Engineer: The target is a DUF3024 domain-containing protein from Burkholderiales, possibly just one domain: MALSIEDIGEIDQVVGDWCLARVPAHLKQSVDYDYEIDGQAVTILEVRPAWRGTPGEVTRQPIARFRFVKVTGFWKIFWMRASGKWHAYEPMFEVNDLVDALDVIESDHYGCFFG

The starting nanobody, numbered sequentially, is: QVQLVESGGGLVQAGGSLRLSCAASGSVSSISPAGWYRQAPGKQRELVAVIFANGAGYYADSVEGRSTISSDNAKNTVYLQLSSLKPEDTAVYYCNARAKPADSIISFENYWGQGTQVTVSS

Analyst: Every structure and binding change here comes from a model's prediction, not from measurement.

Engineer: The binder's CDR3 residue Phe108 grazes target Leu20, Lys28, Asp32 and Asp34. Does phenylalanine 108 to leucine make the association less stable?

Analyst: No, predicted stability is about the same. Leucine rests against target Asp34 and its backbone hydrogen-bonds to Asp32, but the parent sequence stays.

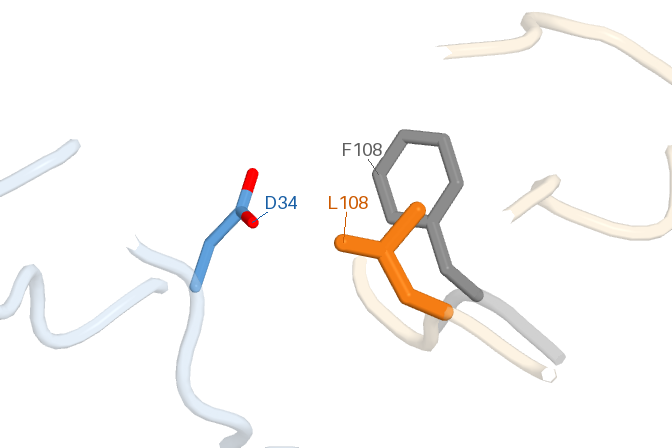
Phenylalanine 108 to leucine near target Asp34, with the old side chain gray, the new one orange and target residues blue. Each close-up shows one of several predicted models, with close polar atoms joined by dashes; a bond that most other predictions lack is treated as absent in the text.

Engineer: CDR1's Pro33 brushes target Asp12 and Tyr35, while CDR3's Ile106 contacts target Lys28 through Val31, Val47 through Pro49, and Val58. Would proline 33 to lysine, isoleucine 106 to proline and phenylalanine 108 to leucine hurt binding?

Analyst: No, they should help, and this becomes the parent sequence. Lys33 forms a salt bridge with target Asp12, and the binder's Ser32 and Arg98 engage target Asp34. Pro106 keeps isoleucine's contacts except Val58. Leu108 alone changed little, so charge pairing or a stiffer loop may be responsible.

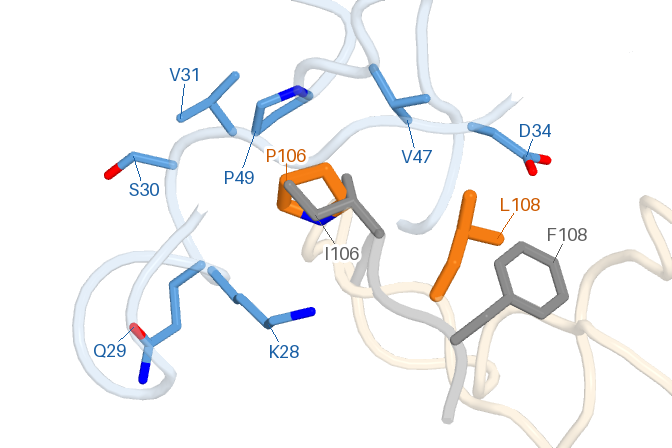
Isoleucine 106 to proline and phenylalanine 108 to leucine, with target Lys28 through Val31, Asp34, Val47 and Pro49.

Engineer: Pro106 and Leu108 hold those contacts, and neighboring Glu109 has no steady partner. Tighter or looser after proline 106 to valine, leucine 108 to phenylalanine and glutamate 109 to glycine?

Analyst: Neither, as modelled, so the parent stays. Valine covers much of the same target patch, Phe108 loses the backbone bond, and Gly109 grazes target Leu20. New hydrogen bonds from the binder's Ser107 may compensate.

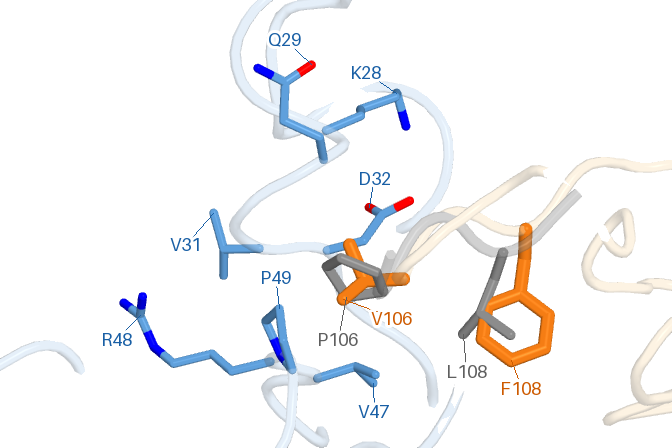
Proline 106 to valine and leucine 108 to phenylalanine, with target Lys28, Gln29, Val31, Asp32 and Val47 through Pro49.

Engineer: In CDR3, Arg98 pairs with target Asp12 and Asp34, Lys100 touches target Gly56 and Val58, and Ser104 skims target Pro49 and Gly56. Would arginine 98 to leucine, lysine 100 to tyrosine and serine 104 to proline mature affinity?

Analyst: No, predicted affinity erodes. Tyr100 reaches target Val47 and Val58, but Leu98 cannot form salt bridges, Pro104 has no steady contact, and Pro106 loses target Lys28 through Ser30. The missing charge is a plausible cause, though not isolated.

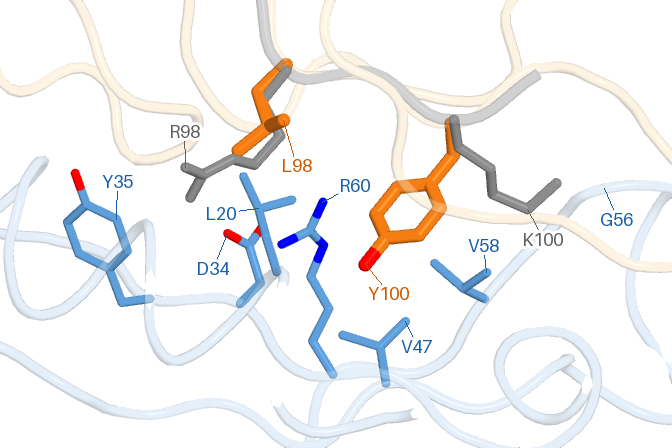
Lysine 100 to tyrosine and arginine 98 to leucine, with target Leu20, Asp34, Tyr35, Val47 and Val58.

Engineer: CDR2's Gly57 has no steady contact, and CDR3's Ser107 lies against target Lys28, bonded backbone to backbone. Would glycine 57 to threonine with serine 107 to alanine improve our hit?

Analyst: Yes, a predicted improvement, and both carry forward. Ala107 still touches target Lys28 and Thr57 finds no partner, so the contacts don't explain the gain.

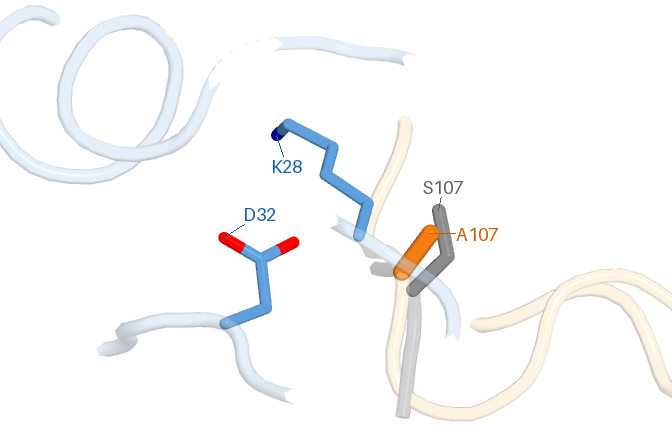
Serine 107 to alanine, with target Lys28 and Asp32.

Engineer: CDR2's Asn54 touches target Glu36 and hydrogen-bonds to the Ile37 backbone. Arg98 holds its aspartates, and Leu108 meets target Asp32 and Asp34. Would asparagine 54 to aspartate, arginine 98 to tyrosine and leucine 108 to methionine reinforce the interaction?

Analyst: No, it is likely badly undermined, and the binder cannot be placed reliably. Adding negative charge beside target Glu36 while removing a positive one probably suits this acidic surface poorly.

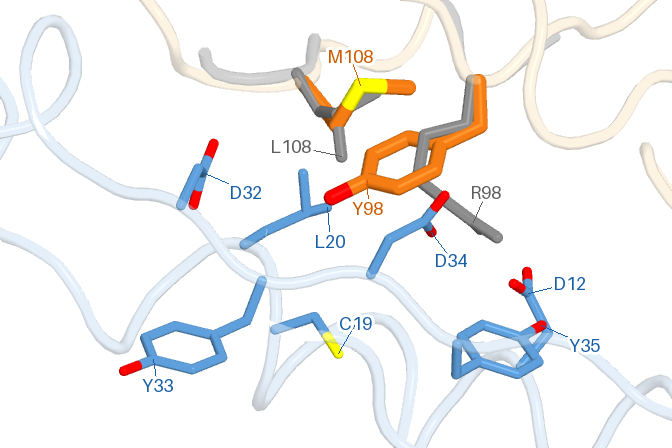
Arginine 98 to tyrosine and leucine 108 to methionine, overlaid on the parent's pose, with target Asp12, Leu20, Asp32 and Asp34.

Engineer: Lys33 pairs with target Asp12, and Pro106 nestles by target Val31, Val47 and Pro49. Do lysine 33 to aspartate and proline 106 to lysine make the association less stable?

Analyst: Yes, far less stable in the prediction, with no trustworthy arrangement. Asp33 could repel target Asp12, and Lys106 would bring charge into a partly nonpolar patch.

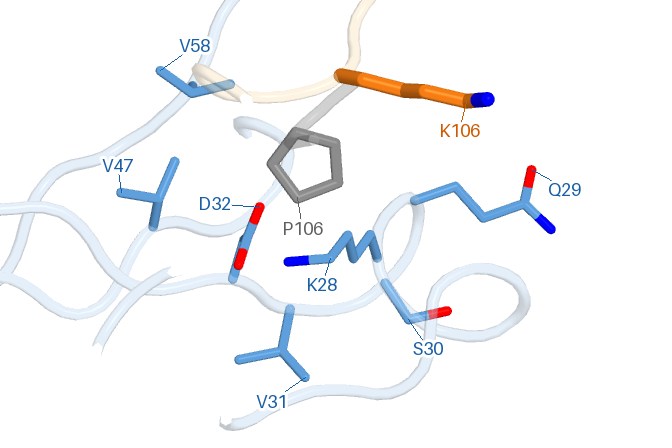
Proline 106 to lysine, with target Lys28 through Asp32, Val47 and Val58.

Engineer: With Arg98 on its aspartates and Pro106 in that patch, would arginine 98 to glutamine and proline 106 to alanine hurt?

Analyst: Yes, they're predicted to hurt badly, leaving the binding mode uncertain. Glutamine lacks the charge and alanine offers less surface, so either could be responsible.

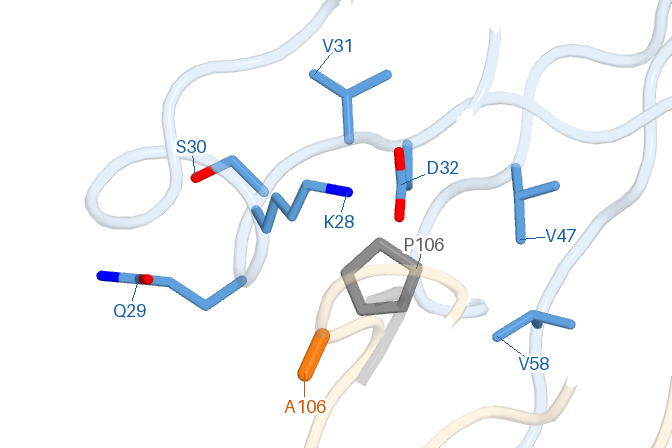
Proline 106 to alanine, overlaid on the parent's pose, with target Lys28 through Asp32, Val47 and Val58.

Engineer: CDR1's Ser32 hydrogen-bonds to target Asp34. Tighter or looser after serine 32 to proline?

Analyst: Looser, as modelled. Proline touches target Arg60 instead. This lone mutation suggests the hydrogen bond matters, although proline may also distort the loop.

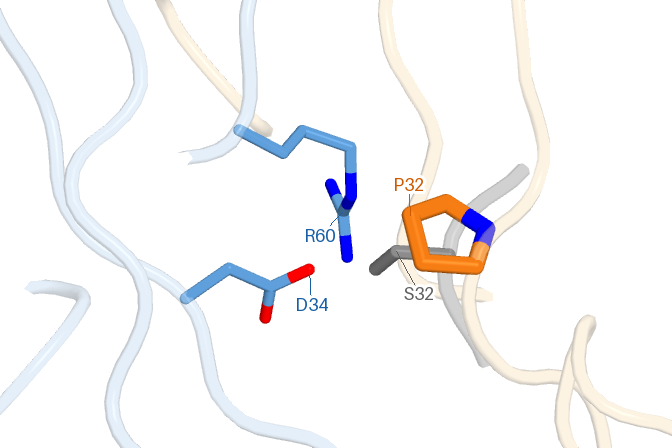
Serine 32 to proline, with target Asp34 and Arg60.

Engineer: CDR3's Pro101 has no lasting target contact. Would proline 101 to leucine mature affinity?

Analyst: Yes, computed affinity rises, and this mutant becomes the parent sequence. Leucine has no partner either, but the binder's Asp103 now meets target Gly56, and the Leu108 backbone bonds to target Lys28, while Lys100 loses its bond to Gly56. Removing proline may let the loop settle differently.

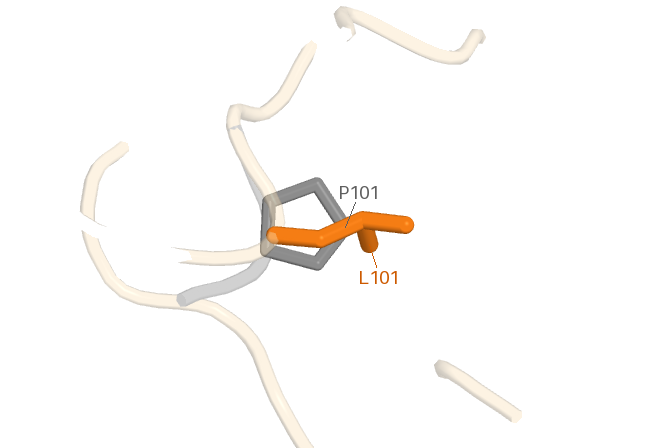
Proline 101 to leucine, with no target residue close enough to draw.

Engineer: Ser32 bonds to target Asp34. In CDR2, Tyr58 lies against target Ile8 and Ile37, and Tyr59 grazes target Ile5. Would serine 32 to threonine, tyrosine 58 to leucine and tyrosine 59 to glycine improve our hit?

Analyst: No, a large predicted setback, with no dependable placement. Losing the ring over those isoleucines may matter, but the mutations can't be separated.

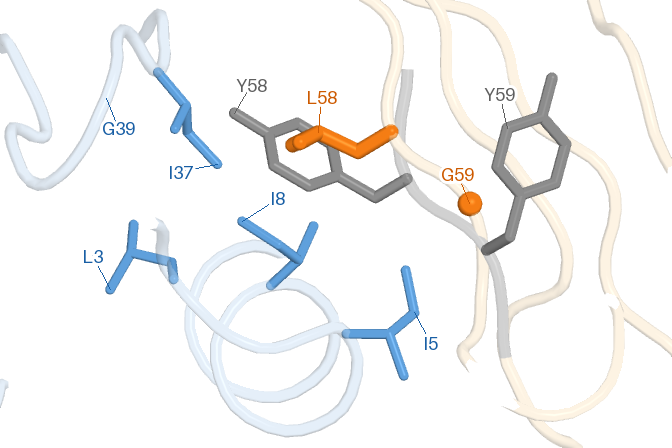
Tyrosine 58 to leucine and tyrosine 59 to glycine, with target Leu3, Ile5, Ile8, Ile37 and Gly39.

Engineer: CDR2's Ala56 only brushes target Ile37, as Tyr59 does target Ile5. Would alanine 56 to threonine and tyrosine 59 to asparagine reinforce the interaction?

Analyst: No, it is likely undermined. Both light contacts persist, leaving the loss unexplained.

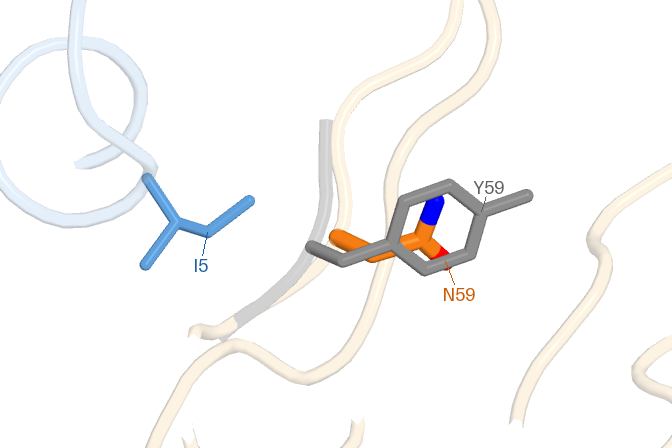
Tyrosine 59 to asparagine, with target Ile5.

Engineer: CDR3's Asn110 rests against target Leu20. Does asparagine 110 to leucine destabilize the association?

Analyst: No, predicted stability is about the same, so the parent stays. Leucine keeps that contact, and small gains elsewhere may be offset by Lys100 approaching the like-charged target Arg60.

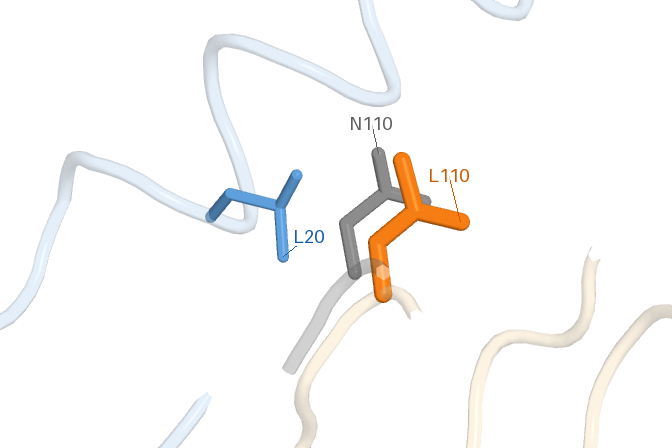
Asparagine 110 to leucine, with target Leu20.

Engineer: CDR3's Ala99 has no steady partner. Would alanine 99 to valine hurt?

Analyst: No, likely no real effect, and it isn't kept. Valine also makes no lasting contact, so the added bulk seems merely tolerated.

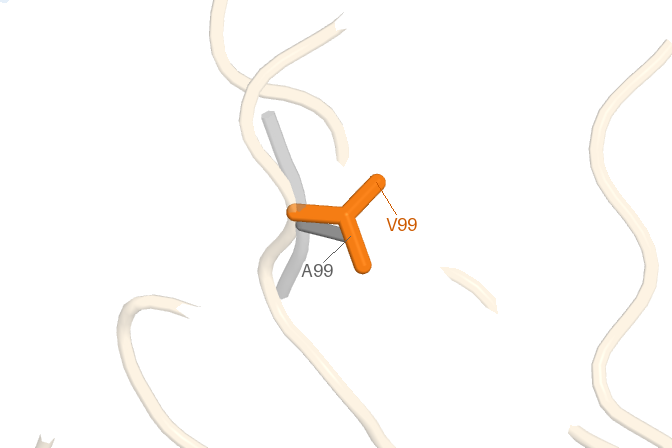
Alanine 99 to valine, with no target residue close enough to draw.

Engineer: Tyr59 still skims target Ile5. Tighter or looser after tyrosine 59 to tryptophan?

Analyst: Neither, by prediction, and tyrosine stays. The larger ring touches Ile5 just as lightly, apparently adding little useful surface.

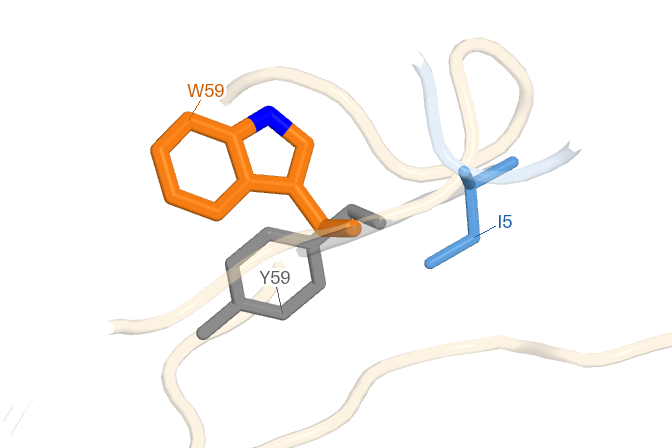
Tyrosine 59 to tryptophan, with target Ile5.

Engineer: Tyr58 covers target Ile8 and Ile37, and Pro106 sits in its patch around target Val31 and Val47. Would tyrosine 58 to arginine with proline 106 to isoleucine mature affinity?

Analyst: No, predicted affinity erodes sharply. Arg58 keeps target Ile8 and bonds to the Leu3 backbone but loses Ile37. The binder's Phe52 and Asn54 also lose contacts with target Tyr35 and Ile37, respectively. Ile106 makes the broad contacts it had originally, so I suspect the disturbed CDR2.

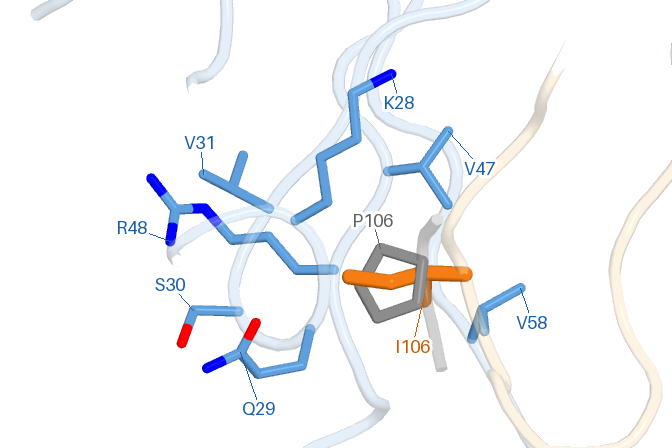
Proline 106 to isoleucine, with target Lys28 through Val31, Val47, Arg48 and Val58.

Engineer: Lys100 now only grazes target Val58. Would lysine 100 to leucine improve our hit?

Analyst: Yes, a predicted improvement, and it carries forward. Leucine settles against target Val58, probably a better match than lysine for a nonpolar spot near target Arg60. The binder's Ser29 gains a hydrogen bond to the target Gly56 backbone, though CDR3 loses its backbone bonds to target Lys28.

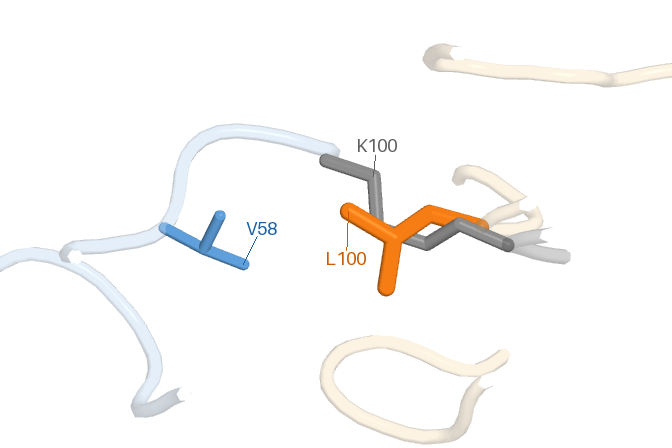
Lysine 100 to leucine, with target Val58.

Engineer: Which sequence comes out best?

Analyst: That last mutant, predicted to bind far better than the start. It carries Lys33, Thr57, Leu100, Leu101, Pro106, Ala107 and Leu108: QVQLVESGGGLVQAGGSLRLSCAASGSVSSISKAGWYRQAPGKQRELVAVIFANGATYYADSVEGRSTISSDNAKNTVYLQLSSLKPEDTAVYYCNARALLADSIPALENYWGQGTQVTVSS

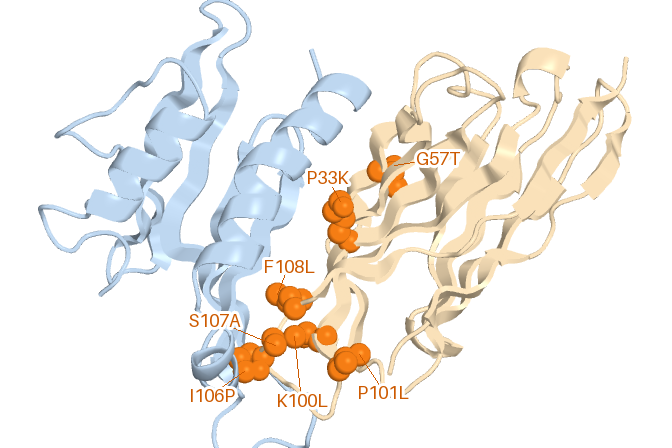
The final complex, with the target pale blue, the binder pale orange and the changed side chains as orange spheres.

Engineer: What does this target want from a binder?

Analyst: The predictions favor positive and polar groups facing its aspartates: Lys33 for target Asp12, and Arg98 and Ser32 for target Asp34. In CDR2, they favor aromatic Phe52 and Tyr58 over the surface formed by target Ile8, Tyr35 and Ile37, with neutral Asn54 beside target Glu36. In CDR3, they favor proline at 106, or perhaps valine, against target Val31, Val47 and Pro49, and leucine at 100 against target Val58. Leucine beats proline at 101 without a steady contact of its own.

They disfavor proline at 32. Mutants that remove Arg98 or Tyr58, add acid at 33 or 54, or put lysine or alanine at 106 also fare worse, though each carries other mutations that may share the blame.